Substitutions in a minibinder against PTS glucose/sucrose transporter subunit IIB

The target is PTS glucose/sucrose transporter subunit IIB.

Target sequence: MNPRQPPAPHRPTVEEHPSTAQDGARQSRRRAETEGENQMASKAEKIVAGLGGIDNIEEVEGCITRLRTEVKDASLVDEAALKAAGAHGVVKMGTAIQVVIGTDADPIAADIEDMM

Starting binder sequence: PNPGKLSEKEVEEIMRIIDRIFDRILSYLYRLYKANGEDKEILRIIYRIDFIQMDIEEALLAQ

All structures and binding outcomes here are computed predictions, not laboratory measurements.

1. Problem: In the starting design, the first parent, M54 on helix 2 rests against target H88, G89 and V100, and L61 against target M93. What does M54Q/L61Y do? Solution: The predicted effect is strongly negative. The mutant cannot be placed reliably on the target. Added polarity at 54, added bulk at 61 or both may spoil the fit against the target's strands.

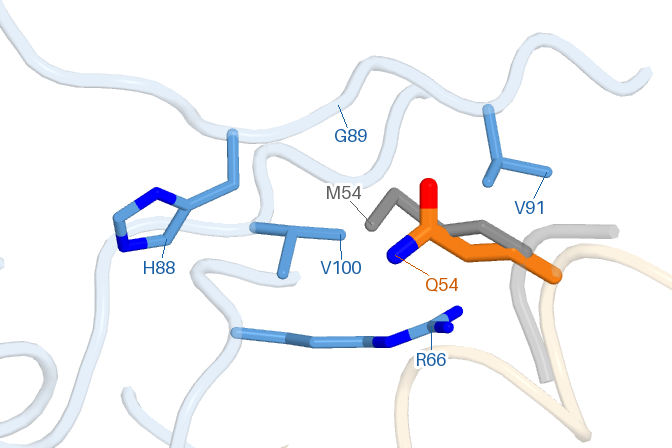
M54Q beside target H88, G89 and V100, with the old side chain gray, the new one orange and target residues blue. The close-ups each come from a single predicted structure, whose polar contacts are dashed; the text follows the consensus of the predictions, so the two can differ.

2. Problem: Binder F51 lies against target H88. What happens when F51A removes its ring? Solution: The predicted effect is roughly neutral, and the parent is kept. Alanine makes no lasting contact with the target, which suggests that the ring contributes little.

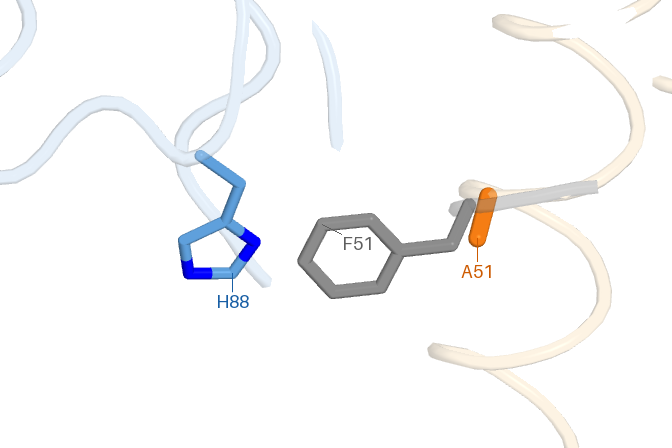
F51A beside target H88.

3. Problem: On binder helix 1, E12 touches target M93 and D19 forms a salt bridge with target R68. How does E12Q/D19M fare? Solution: The pair has a strongly negative predicted effect. Q12 only grazes target M93, and M19 only grazes target R68 and Q98. The lost charge pair is a plausible cause, though the substitutions are not separated.

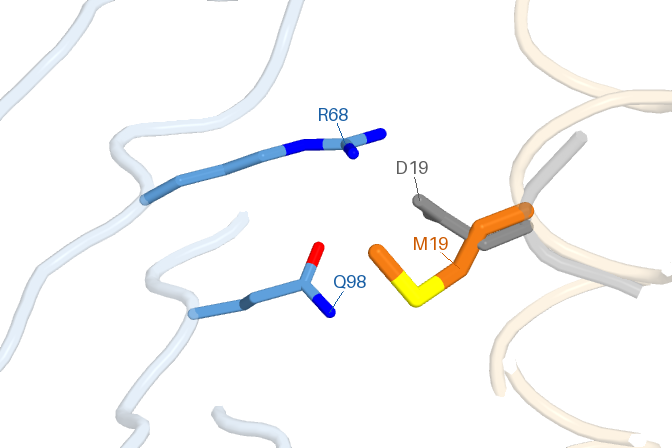
D19M near target R68 and Q98.

4. Problem: M15 on binder helix 1 meets target M93. What follows from M15W? Solution: The predicted effect is negative. Tryptophan reaches target M93 and Q98, while binder D23 gains a salt bridge with target R68 and binder Y47 touches target T65. These added contacts do not explain the decline.

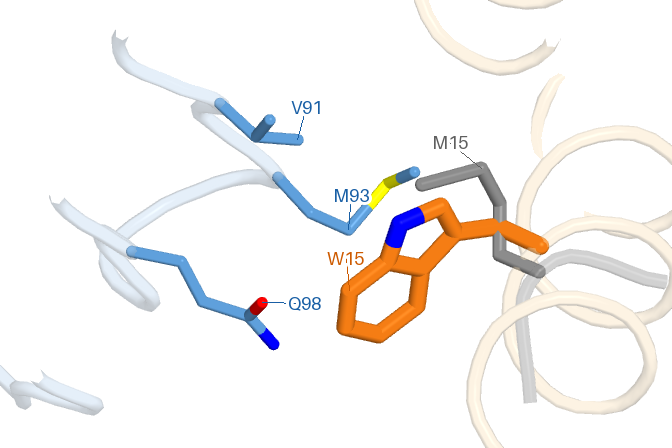
M15W with target V91, M93 and Q98.

5. Problem: Binder D19 pairs with target R68. What does D19Y do? Solution: Its predicted effect is strongly negative. No dependable bound arrangement emerges. Both mutants that remove this aspartate fare badly, suggesting that a small acidic group suits the arginine.

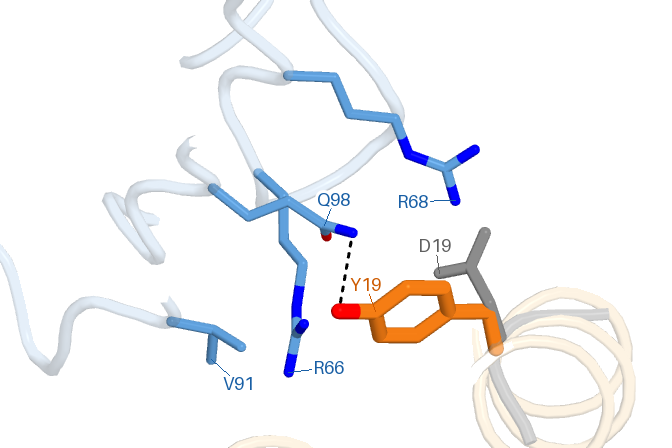
D19Y near target R66, R68, V91 and Q98.

6. Problem: Binder Q53 leans on target R66, and binder M54 covers target H88, G89 and V100. What is the result of Q53F/M54E? Solution: A strongly negative effect is predicted, and the binder's placement becomes uncertain. Burying a charge against a largely nonpolar patch is probably costly, although the phenylalanine may also contribute.

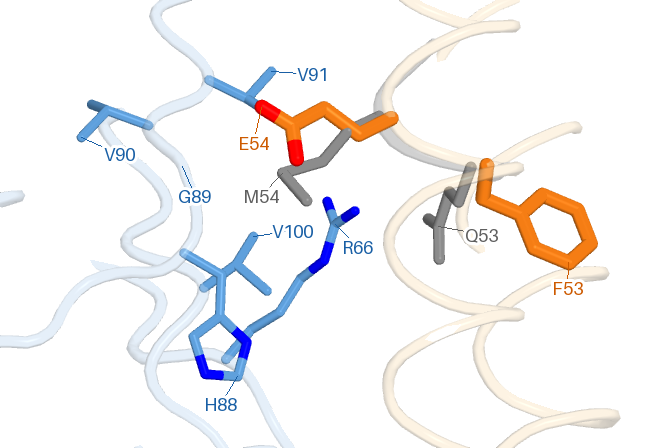
Q53F/M54E laid onto the parent's pose, near target R66, H88, G89 and V100.

7. Problem: Near the end of binder helix 2, L61 contacts target M93. How does L61Y fare alone? Solution: The predicted effect is strongly negative, with no reliable binding position. The larger, more polar ring may fit poorly where leucine sits. This substitution could suffice to explain mutant 1, leaving the effect of M54Q unknown.

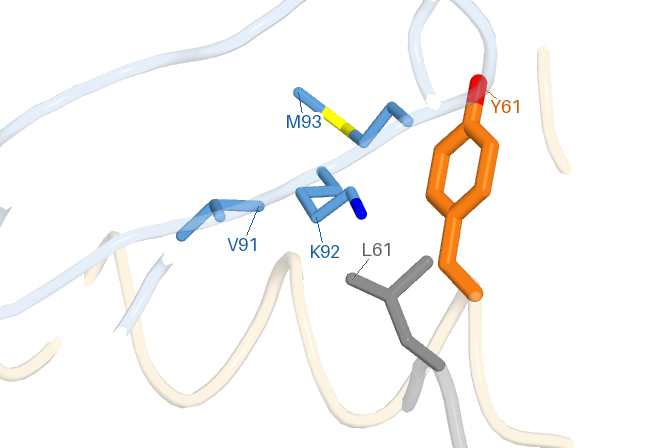
L61Y beside target V91, K92 and M93.

8. Problem: Binder D50 hydrogen-bonds to target T65 and touches V100, while binder M54 spans target H88, G89 and V100. What comes of D50Q/M54I? Solution: Together their predicted effect is strongly negative. Q50 keeps the old contacts and adds a hydrogen bond to target R66, but I54 reaches only target V100. Isoleucine's shorter reach may be responsible, as may the lost charge at 50.

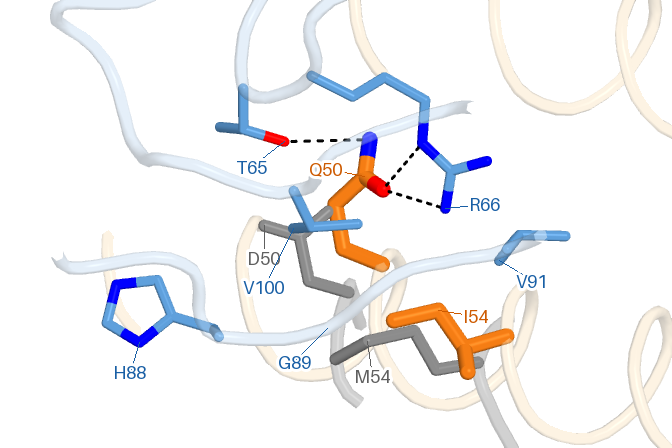
D50Q/M54I with target T65, R66, H88, G89 and V100.

9. Problem: Binder E57 forms a salt bridge with target R66 and lies against V91. What does E57I change? Solution: The prediction is a large negative effect. Isoleucine touches target V91 and M93, but the bridge disappears. Binder L26, D50 and Q53 lose their packing against target I64, T65 and R66, respectively, although binder Y47 gains contact with T65. The bridge may help hold the wider interface in place.

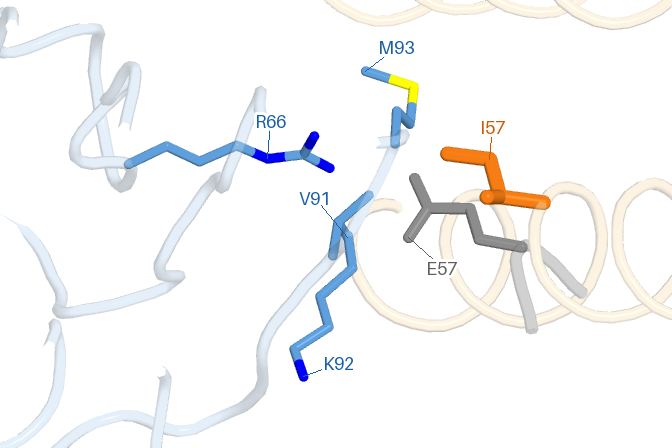
E57I near target R66, V91 and M93.

10. Problem: On binder helix 1, L26 and Y30 both touch target loop residue I64, and Y30 also meets target T103. How does L26H/Y30F fare? Solution: The predicted effect is strongly negative. Both new residues contact I64, but F30 misses T103. Polar histidine may suit isoleucine less than leucine does, or position 30 may need a polar group.

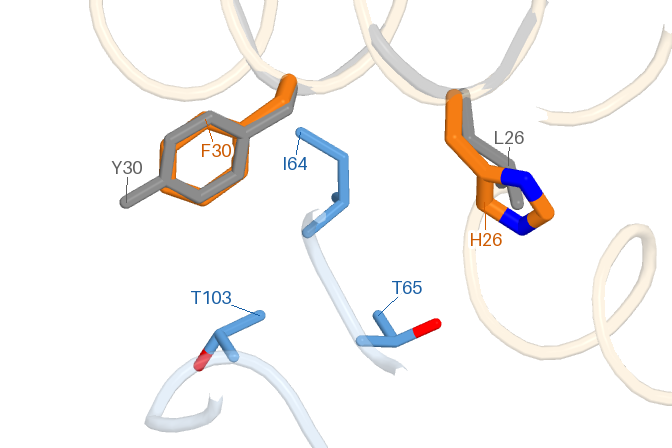
L26H/Y30F near target I64, T65 and T103, with the parent laid onto the mutant's pose.

11. Problem: Binder Q53 sits against target R66. What happens with Q53R? Solution: This substitution has a strongly negative predicted effect. Arginine still touches target R66 but brings its positive charge close to both R66 and R68, making repulsion the likely cause. Binder Y47 and D50 lose packing against target H88 and T65, respectively, while binder D23 gains a bridge to R68.

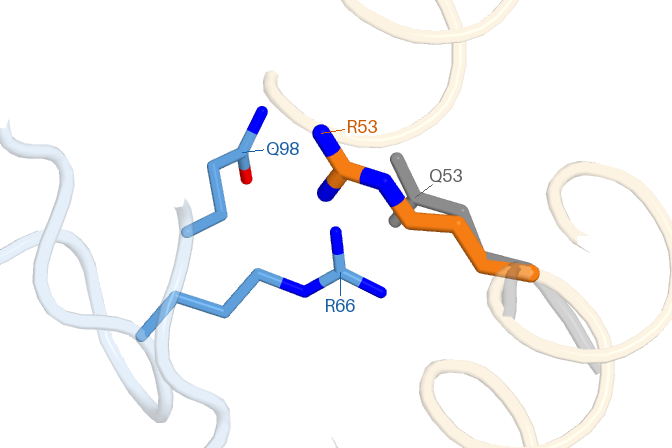
Q53R near target R66 and Q98, with the parent laid onto the mutant's pose.

12. Problem: Binder E12 contacts target M93. What is the effect of E12F? Solution: It is predicted to be negative. The ring only brushes target M93 and G94, and the binder shifts. Its L26, Y30 and Y47 lose target I64, T103 and H88, respectively, with Y47 settling against T65 and T103. A rigid ring seems to fit this edge of the site poorly.

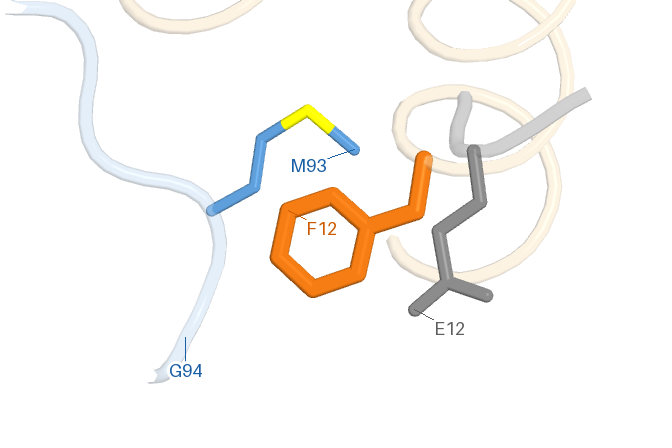
E12F beside target M93 and G94.

13. Problem: The same binder glutamate, resting on target M93, is replaced in E12R. What follows? Solution: The predicted effect is positive, and this mutant becomes the parent. Arginine also touches M93, so contacts alone do not explain the gain. Its long, flexible chain may be easier to accommodate than a ring.

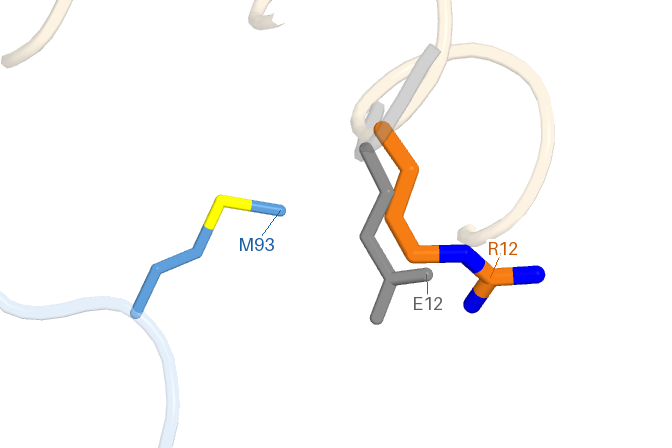
E12R beside target M93.

14. Problem: Y47 on binder helix 2 touches target H88 and G102 and hydrogen-bonds to the backbone of T103. How does Y47E fare? Solution: A positive effect is predicted, and Y47E joins E12R in the parent. Glutamate keeps only the H88 contact, so the contacts offer no clear reason. An acid may suit a site that carries arginines and a histidine.

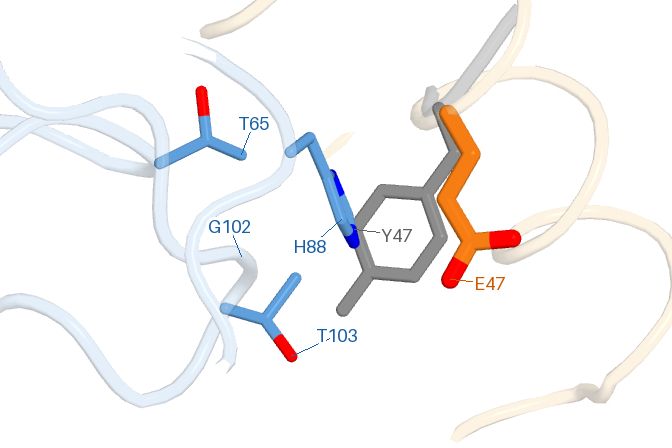
Y47E with target T65, H88, G102 and T103.

15. Problem: In the current parent, D23 forms a salt bridge with target R68, and Y30 touches target I64 and T103. What does D23Y/Y30H do? Solution: The predicted effect is positive, and both substitutions are carried forward. Y23 trades the bridge for packing against target C63 and I64, while H30 keeps both partners. The new packing may outweigh the bridge, but neither substitution is tested alone.

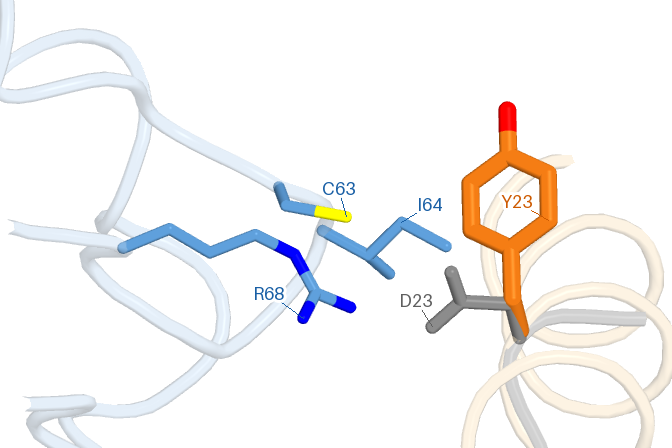
D23Y near target C63, I64 and R68.

16. Problem: Binder H30 touches target I64 and T103, and binder Q53 now hydrogen-bonds to target R66 as well as resting on it. What comes of H30F/Q53R? Solution: The pair's predicted effect is strongly negative. F30 keeps both contacts, while R53 lacks the hydrogen bond and sits close to target R66 and R68. Repulsion is again likely, as in mutant 11, though F30 may add to the cost.

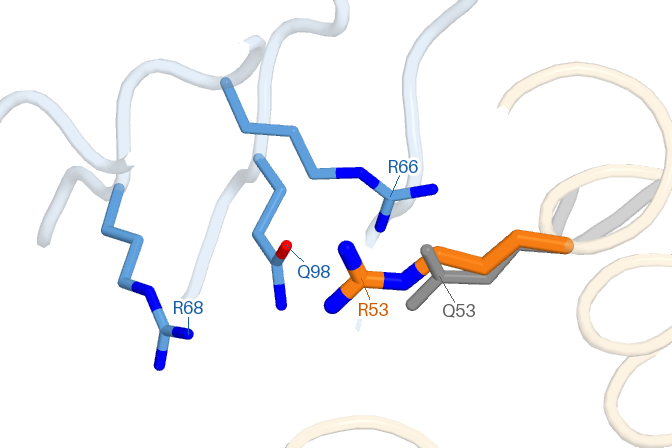
Q53R beside target R66, R68 and Q98.

17. Problem: Binder Y23 lies on target C63 and I64, and binder E47 now only skims target H88. How does Y23F/E47Q fare? Solution: The predicted effect is negative, so the parent stays. The contacts are unchanged and leave the drop unexplained. The hydroxyl at 23, the charge at 47 or both may matter.

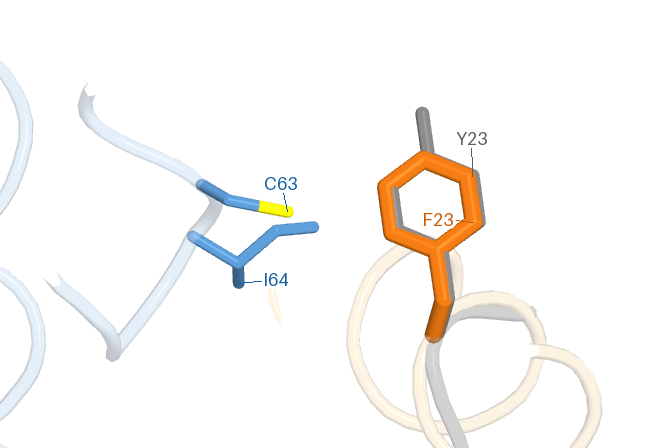
Y23F near target C63 and I64, with the parent laid onto the mutant's pose.

The best design overall is mutant 15, which carries E12R/D23Y/Y30H/Y47E. It is predicted to be far better than the starting design, and its interface is modelled with confidence.

Final binder sequence: PNPGKLSEKEVREIMRIIDRIFYRILSYLHRLYKANGEDKEILRIIERIDFIQMDIEEALLAQ

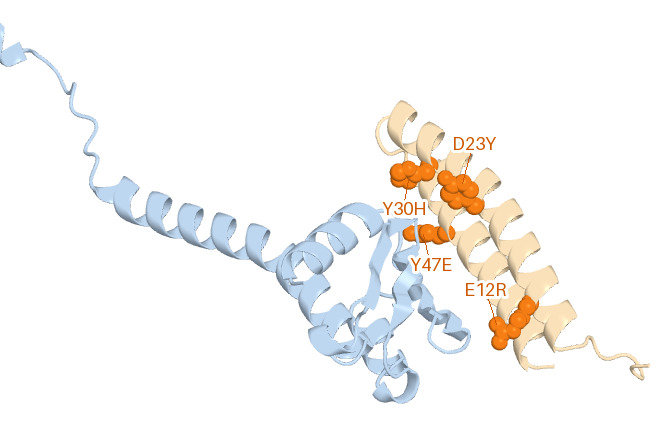
The final complex, with the target pale blue, the binder pale orange and side chains that differ from the start as orange spheres.

The predictions favor a binder that meets the target's arginines with acids: D19 for target R68 and E57 for target R66. Nearby, neutral binder Q53 hydrogen-bonds to target R66, and binder D50 to target T65. Against the target's strands, they favor nonaromatic hydrophobic side chains, with M54 over target H88, G89 and V100, and M15 and L61 on target M93.

Along the target's loops, the favored arrangement has binder Y23, L26 and H30 around target I64, and binder H30 and Y33 on target T103. Rings with a polar group appear to suit positions 23 and 30, though the evidence there, as at 26, 50 and 54, comes only from paired substitutions. Arginine at binder position 12 and glutamate at 47 are preferred despite making no firm contact in the final model, while the ring at 51 seems dispensable.

The predictions argue against removing the binder's acids at 19 or 57, placing a positive charge at 53, or putting bulky aromatic rings at 12, 15 or 61, around target M93.